# An antibody Fv against a putative bacterial thioredoxin

The target was a putative bacterial thioredoxin, or possibly one domain of it: MRSGQGEGDHGGRLDAAELGARLGERATLVQFSSAFCQPCRATRRVLADVARMVDGVAHVEIDAEARLDLVRRLDVVRTPTVLVLDAAGRIVRRAAGQPRTADVIAALGAAV

The starting antibody Fv was: VH: QITLKESGPTLVKPTQTLTLTCTFSGFSLSTPHLIASWIRQPPGKALEWLASIDHRDRKAYNPSLKSRLTVTKDTSKNQVVLTMTNMDPVDTATYYCARYTFEDFDYWGQGTLVTVSS VL: DIQMTQSPSSLSTSVGDRVTITCRASQDVRIFVAWYQQKPGKAPKLLIYDATSLESGVASRFSGSGSGTDFTFTISSLQPEDVATYFCQQDYPPPYTFGQGTKLEIK

Modelled complex:
Amino acid sequence: MRSGQGEGDHGGRLDAAELGARLGERATLVQFSSAFCQPCRATRRVLADVARMVDGVAHVEIDAEARLDLVRRLDVVRTPTVLVLDAAGRIVRRAAGQPRTADVIAALGAAV
Amino acid sequence: QITLKESGPTLVKPTQTLTLTCTFSGFSLSTPHLIASWIRQPPGKALEWLASIDHRDRKAYNPSLKSRLTVTKDTSKNQVVLTMTNMDPVDTATYYCARYTFEDFDYWGQGTLVTVSS
Amino acid sequence: DIQMTQSPSSLSTSVGDRVTITCRASQDVRIFVAWYQQKPGKAPKLLIYDATSLESGVASRFSGSGSGTDFTFTISSLQPEDVATYFCQQDYPPPYTFGQGTKLEIK
Repeated sequence: MRSGQGEGDHGGRLDAAELGARLGERATLVQFSSAFCQPCRATRRVLADVARMVDGVAHVEIDAEARLDLVRRLDVVRTPTVLVLDAAGRIVRRAAGQPRTADVIAALGAAV
Repeated sequence: QITLKESGPTLVKPTQTLTLTCTFSGFSLSTPHLIASWIRQPPGKALEWLASIDHRDRKAYNPSLKSRLTVTKDTSKNQVVLTMTNMDPVDTATYYCARYTFEDFDYWGQGTLVTVSS
Repeated sequence: DIQMTQSPSSLSTSVGDRVTITCRASQDVRIFVAWYQQKPGKAPKLLIYDATSLESGVASRFSGSGSGTDFTFTISSLQPEDVATYFCQQDYPPPYTFGQGTKLEIK
């Protein structure tokens, strides 16, 4: 799967220290969320389910209101925003808004 | 084994301030993404959401009542407190605390009836 | 505020019958509708969340459907213990709002 996100290609890399969590062995699903955001809650459920179903995939949730440094650097303009990282922490896919499960699984194909 | 219990006065005079406490057992208010909420139900009427406070102490209020409401949390006591000023007989209702996580309001307290009258 | 208009307001039917209750949102709430059961003197009990998802421990005769503005709650075969008032609720944007309820009785 080729990289589909220009932001990810221009310094779109995150390490465990920045995330505050270990990267997944095969991929990491990163979610930016805000308070009282119902689509964020739905997204959390989808990503947690996918991470449970697929070995080596981690789900990391970042409070956008607490991480304005990442929000500005990555140009996160709304929540939820989902990033798919490969094993090295490179951003290979990016989506704003609540994803469908099928779209998440397809995006994982770009990372593994 | 998860329980929520409302406590506070059951009778309040008009213009007084109501303070209600919800004590949570079987889980911690520090649980990530947990929201504690206050919801009331006047006799024979629909439920009305009042206020919510999340695990990071962020707060939301019903806009029609915002000037009268304050919600706070004491994580060490596993308690959430609602304060409602300038009570009026129309505020007579059963007041519930409830938990909100991945699912909607999945756990509720038994409720406490607060009557506002002279 | 998003208004949740529920119908019917009351319903009387027999054990074993199929029960259908509808709820209409005044604006698009996508799938973010829950259904609650409330018995007299008790707190509401969550039955369905996200329009169609059955809460853990809830009997399979309960189901929900819909998206956008039109939602339906169904009891496939009414049981005596299902006598209660049923509420829909949206949580897409705050303030969270509830339907007025449908009082269900058995004949």

The site comprised target loop residues A35, F36 and Q98, helical residues Q38, P39, R41, A42, R44, R45, E65 and A66, and strand residues E61 and D63. It thus offered an aromatic ring, a basic stretch and an acidic patch. Binder residues are labelled heavy or light throughout, and are numbered sequentially along each chain. All structures and effects on binding were computed, and none was measured.

## CDR-H2 and the light-chain loops

The first mutant, heavy D54M in CDR-H2, was predicted to diminish binding greatly. The aspartate had rested against target F36, and the mutant could not be placed reliably. Although methionine often suits aromatic partners, this loop may have needed a shorter or more polar side chain.

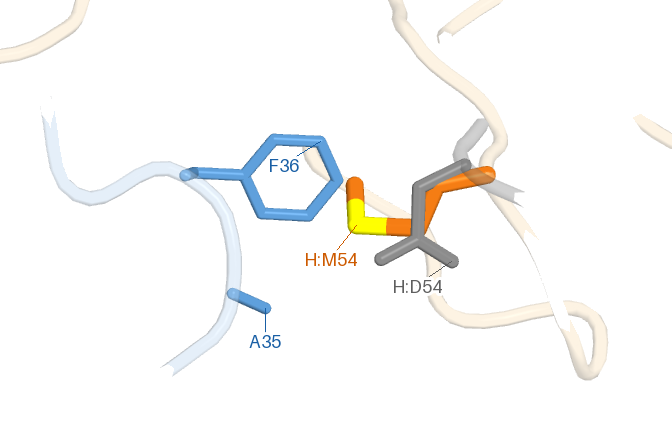
Heavy D54M laid onto the earlier pose, with the old side chain in gray, the new one in orange, and target A35 and F36 in blue. These views use one predicted model apiece and draw its polar contacts as dashes; the text counts only contacts that most of the models share.

Heavy S52D + light Y92K, in CDR-H2 and CDR-L3, was predicted to bind far more weakly. The serine had contacted target F36 and the tyrosine target P39, but the mutant's pose was uncertain. Each mutation put a charge beside a nonpolar ring, so either might have been responsible.

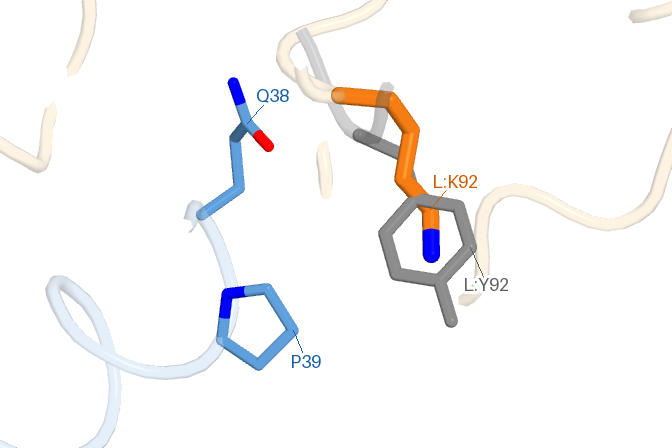
Light Y92K laid onto the earlier pose, with target Q38 and P39.

Heavy R56Y in CDR-H2 was predicted to be harmless, without offering a gain. Tyrosine stayed against target D63 but gave up the salt bridge, while heavy H33 acquired a hydrogen bond to target R44. The bridge seemed dispensable, perhaps because heavy R58 also paired with target D63.

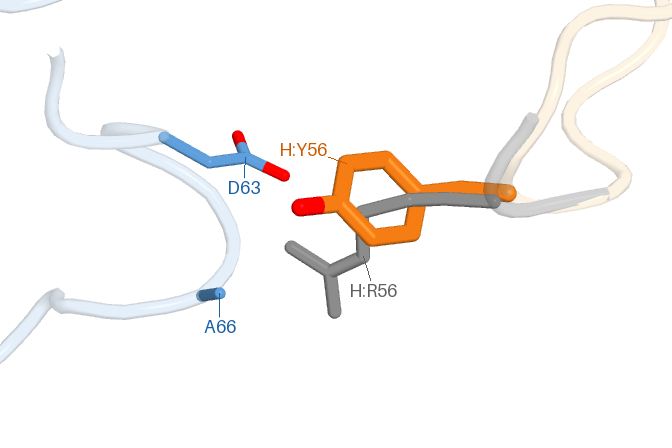
Heavy R56Y with target D63 and A66.

Heavy S52L was predicted to diminish binding. The serine's contact with target F36 gave way to a complex that could not be modelled with confidence. Both mutants that enlarged this serine had fared poorly, which suggested limited room beside the ring.

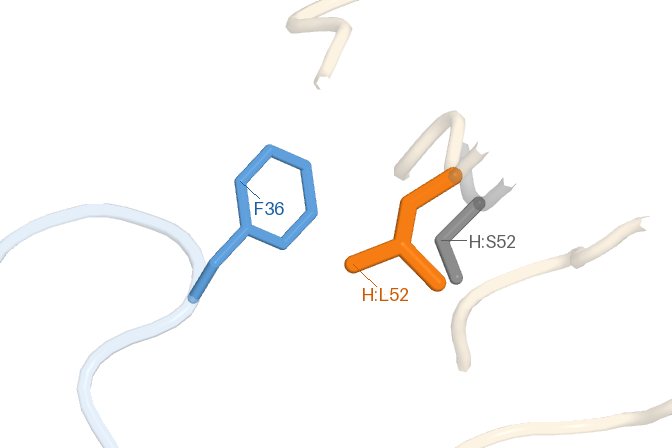
Heavy S52L with target F36.

In CDR-L1, light F32S was predicted to be harmful. Phenylalanine had lain across target Q38, P39 and A42, and no dependable pose emerged with serine. A small hydroxyl side chain probably could not replace the broad ring on this helical surface.

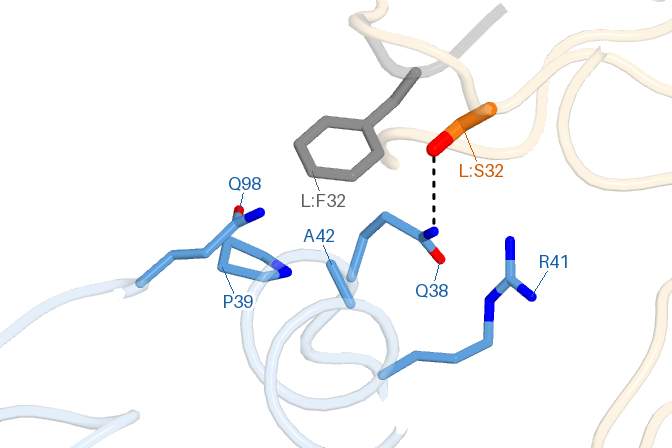
Light F32S with target Q38, P39, R41, A42 and Q98.

Light R30N + light P93H, in CDR-L1 and CDR-L3, was predicted to leave binding essentially unchanged. The arginine had grazed target P39 and the asparagine grazed target Q98, while light position 93 made no lasting contact in either form. Heavy H33 lost target E61 and light Y49 lost target R45 without evident cost. The starting design remained the running best.

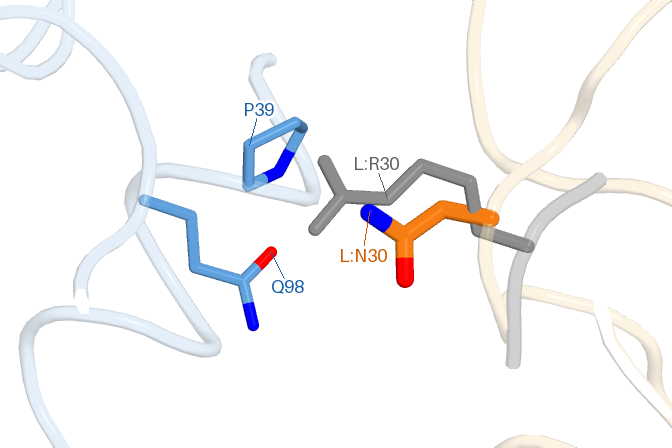
Light R30N with target P39 and Q98.

## CDR-H3, CDR-L3 and the target helix

Heavy T101L + heavy F102H in CDR-H3 was predicted to boost binding and became the running best. Where threonine had only brushed target R41, leucine formed a backbone hydrogen bond. Phenylalanine had leaned on target R44 and made a backbone hydrogen bond to target R45, whereas histidine only skimmed target R41 and R45. Heavy H33 gained a hydrogen bond to target R44, and light Y49 left target R45. The loop may have settled more favorably against the helix, but neither mutation could be credited alone.

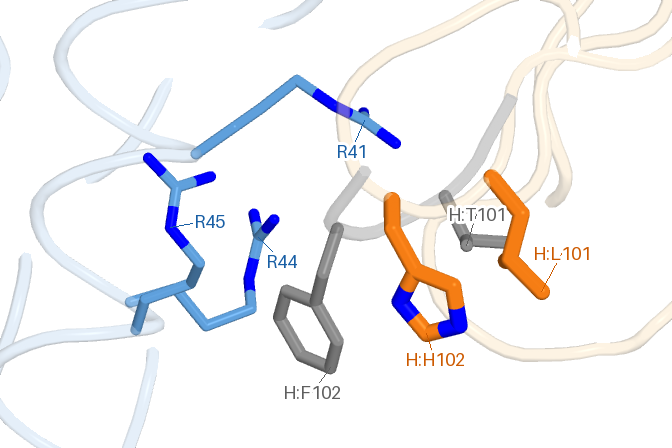
Heavy T101L + heavy F102H with target R41, R44 and R45.

On this background, light D91Q + light Y96W in CDR-L3 was predicted to be neutral. Glutamine touched target Q38 less than aspartate had, while tryptophan sat against target F36, which tyrosine had scarcely reached. Light P94 lost its own contact with that ring, so gains and losses may have cancelled.

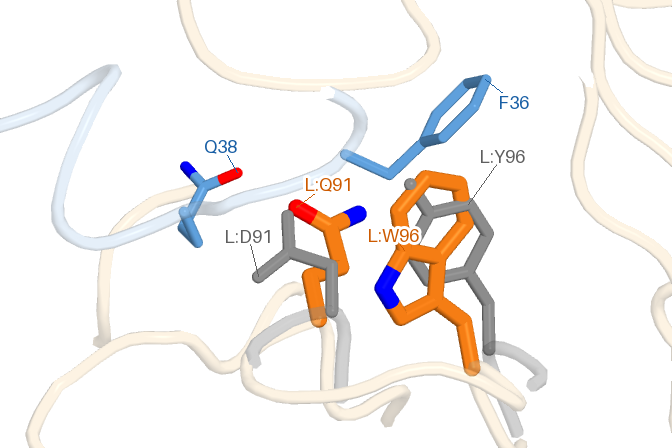
Light D91Q + light Y96W with target F36 and Q38.

Light Y92W was predicted to bind about as tightly as the running best. The larger ring extended the contact from target P39 to C37 and Q38, while light P94 again parted from target F36. Another aromatic residue was tolerated here, but its wider reach brought no net benefit.

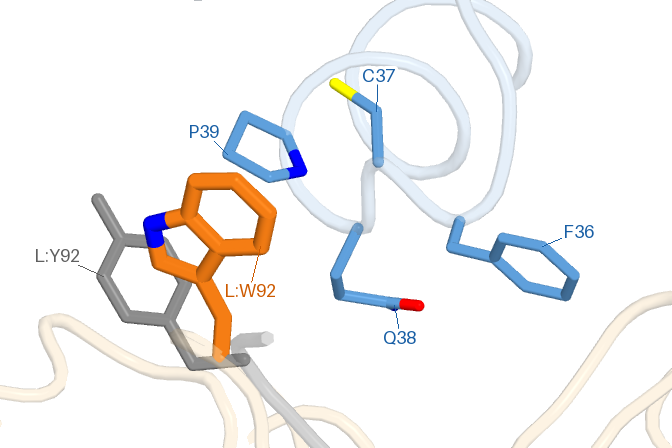
Light Y92W with target F36, C37, Q38 and P39.

Heavy E103V + light D91S, in CDR-H3 and CDR-L3, was predicted to bind more tightly, and both mutations were carried forward. Glutamate had lightly touched target R41 and R45, and valine brushed only the latter. Serine made less contact with target Q38 than aspartate had, and light P94 lost target F36. These contacts did not explain the gain. One possibility was that it removed the cost of partly burying carboxylates that had formed no salt bridge with the target.

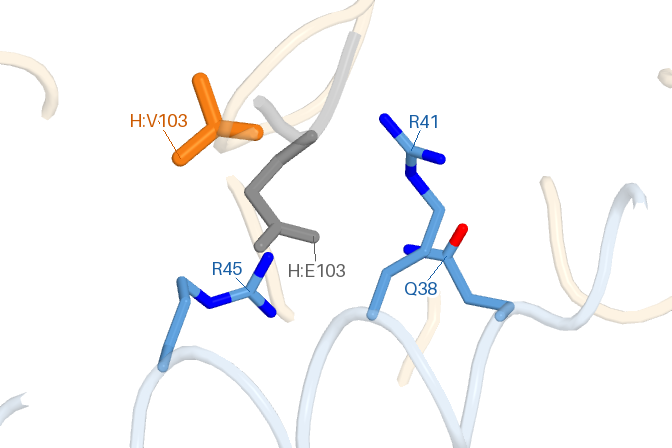
Heavy E103V with target Q38, R41 and R45.

Heavy Y100S + light R30I, in CDR-H3 and CDR-L1, was predicted to make little difference and was not retained. Tyrosine had hydrogen-bonded to target Q38 and met target R41 through packing and a backbone hydrogen bond. Serine simply hydrogen-bonded to that arginine. Isoleucine lost the faint contacts of light R30 with target P39 and Q98. Heavy H33, light Y49 and light D50 gained contacts with target E61, R45 and Q38, respectively, while heavy H33 and heavy I35 gave up contacts with target R41.

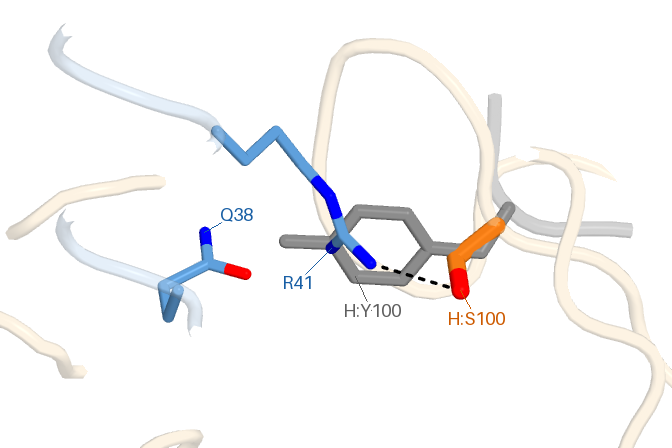
Heavy Y100S with target Q38 and R41.

## Around target F36, R41 and the acidic patch

Heavy I35L + light Y96G, in CDR-H1 and CDR-L3, was predicted to be harmless but no better. Leucine kept isoleucine's contacts with target F36 and R41, and glycine gave up a marginal contact with target F36. Heavy D54 also left that ring, and heavy L101 lost its backbone hydrogen bond to target R41. The light Y96 ring appeared to contribute little.

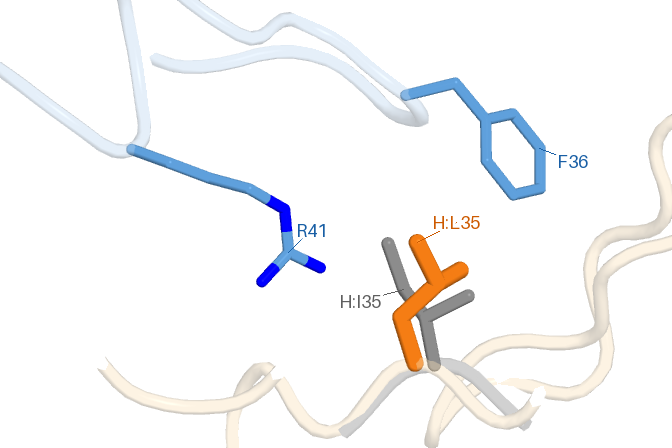
Heavy I35L with target F36 and R41.

Heavy A60W + heavy L101E, in CDR-H2 and CDR-H3, was predicted to diminish binding. Tryptophan met target F36 as alanine had, and glutamate preserved the backbone hydrogen bond to target R41, so the contacts left the loss unexplained. Crowding by the indole and poor solvation of the new carboxylate were both plausible.

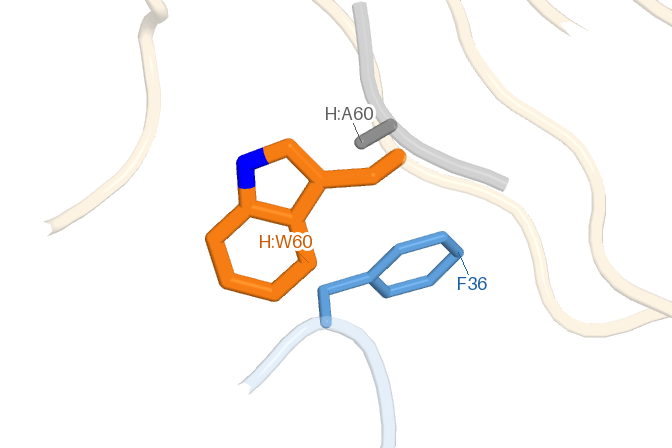
Heavy A60W with target F36.

Heavy R58G + light D50G, in CDR-H2 and CDR-L2, was predicted to be very harmful. The arginine had contacted target A35 and formed salt bridges with target D63 and E65, and the aspartate had paired with target R45. The glycines left only a glancing contact between heavy G58 and target F36, and heavy H102 lost a backbone hydrogen bond to target R45. Lost charge pairing was the likeliest cause, though glycine might also have loosened the loops, and the mutations were not separated.

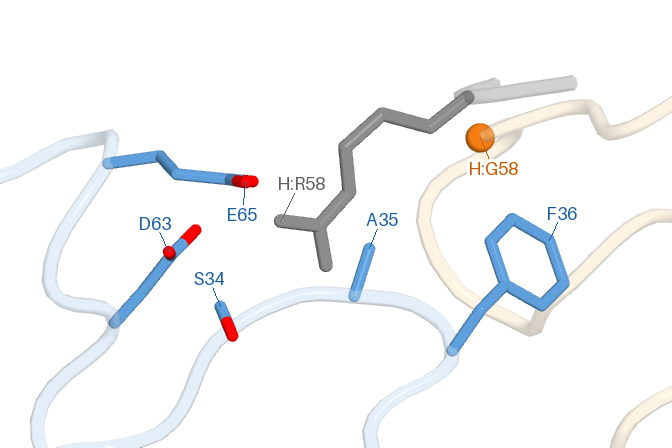
Heavy R58G with target S34, A35, F36, D63 and E65.

Heavy H33K + light S91Y, in CDR-H1 and CDR-L3, was predicted to bind more weakly. Lysine kept the backbone hydrogen bond to target R41 and added a salt bridge to target E61. It also remained against target R44, but with a like charge in place of histidine's hydrogen bond. Tyrosine pressed more closely on target Q38 than serine had. Repulsion, added bulk or both may have outweighed the new bridge.

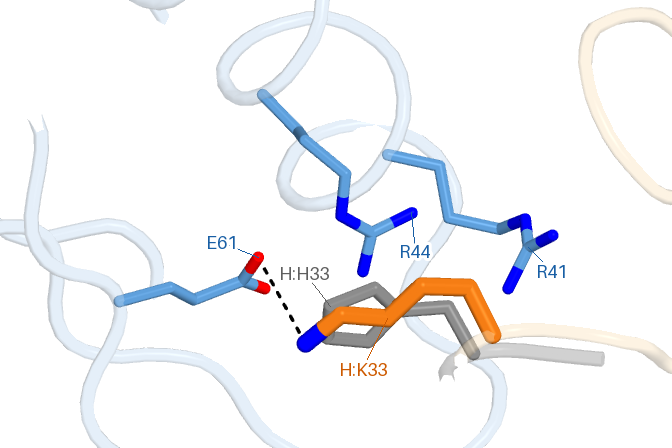
Heavy H33K with target R41, R44 and E61.

Heavy I35L alone was predicted to be neutral and was not kept. Leucine retained the contact with target F36 but not R41, and heavy S52 and heavy D54 drew away from the ring. Either branched aliphatic side chain appeared adequate here.

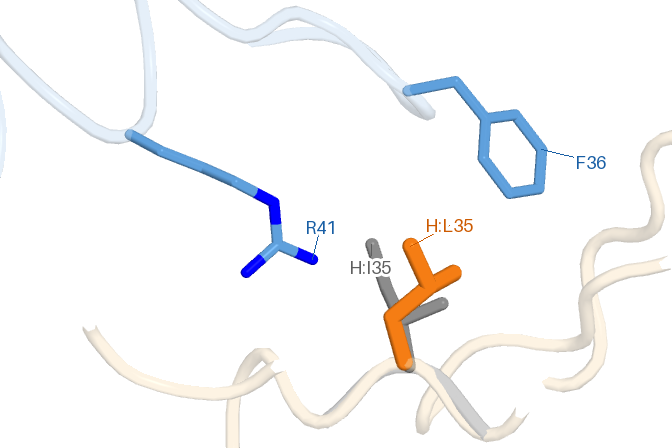
Heavy I35L with target F36 and R41.

Heavy Y100S alone was predicted to be helpful and became the running best. The tyrosine's contacts with target Q38 and R41 again gave way to a hydrogen bond between serine and target R41. That arginine lost its backbone hydrogen bonds with heavy H33 and heavy L101 and its contact with heavy I35. In exchange it gained a backbone hydrogen bond with heavy V103 and a salt bridge with heavy D104, suggesting that removing the ring had opened a path to the aspartate. Since the same mutation had been neutral alongside light R30I, that partner may have masked its benefit.

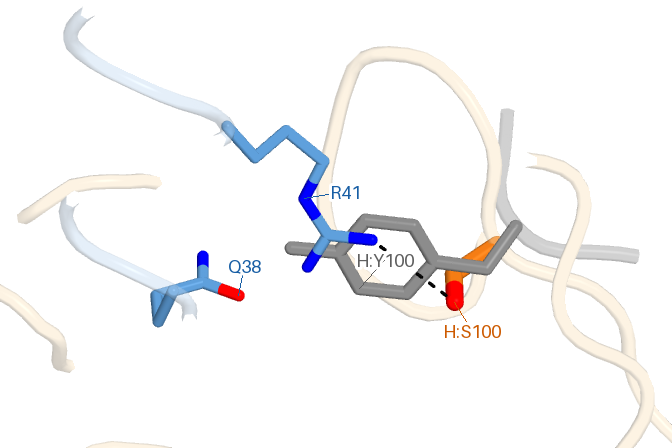
Heavy Y100S with target Q38 and R41.

## The interface as a whole

The overall best design carried heavy Y100S + heavy T101L + heavy F102H + heavy E103V + light D91S. It was predicted to bind far more tightly than the start, although its interface was modelled with only moderate confidence.

Its sequence was: VH: QITLKESGPTLVKPTQTLTLTCTFSGFSLSTPHLIASWIRQPPGKALEWLASIDHRDRKAYNPSLKSRLTVTKDTSKNQVVLTMTNMDPVDTATYYCARSLHVDFDYWGQGTLVTVSS VL: DIQMTQSPSSLSTSVGDRVTITCRASQDVRIFVAWYQQKPGKAPKLLIYDATSLESGVASRFSGSGSGTDFTFTISSLQPEDVATYFCQQSYPPPYTFGQGTKLEIK

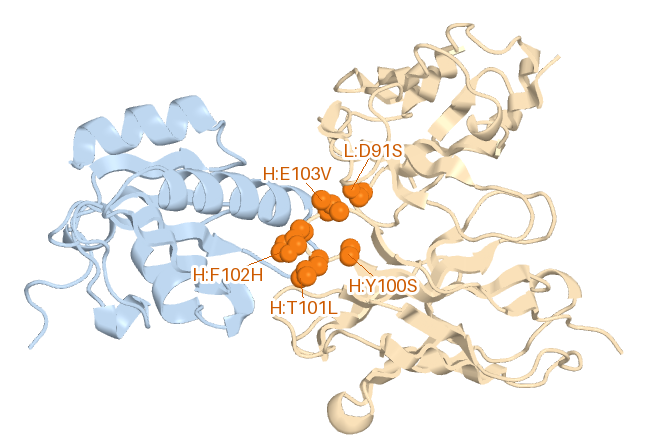
The final complex, with the target in pale blue, the binder in pale orange and the side chains that differ from the start as orange spheres.

The predictions favored charges placed opposite specific partners: heavy R58 at target D63 and E65, light D50 at target R45, and heavy D104 at target R41, with a small polar residue at heavy 100. Heavy 56 accepted arginine or tyrosine. Heavy L101 with heavy H102, and heavy V103 with light S91, were favored as pairs.

Over target P39, the predictions favored an aromatic ring at light 32 and accepted tyrosine or tryptophan at light 92. Around target F36, they favored compact heavy S52, D54 and A60, with isoleucine or leucine at heavy 35.

They disfavored enlarging heavy 52 or 54 and shrinking light 32 to serine. On the less certain evidence of paired mutations, they also argued against removing the salt bridges of heavy R58 and light D50, adding a large ring at heavy 60 or light 91, and introducing lysine at heavy 33 or light 92 or glutamate at heavy 101.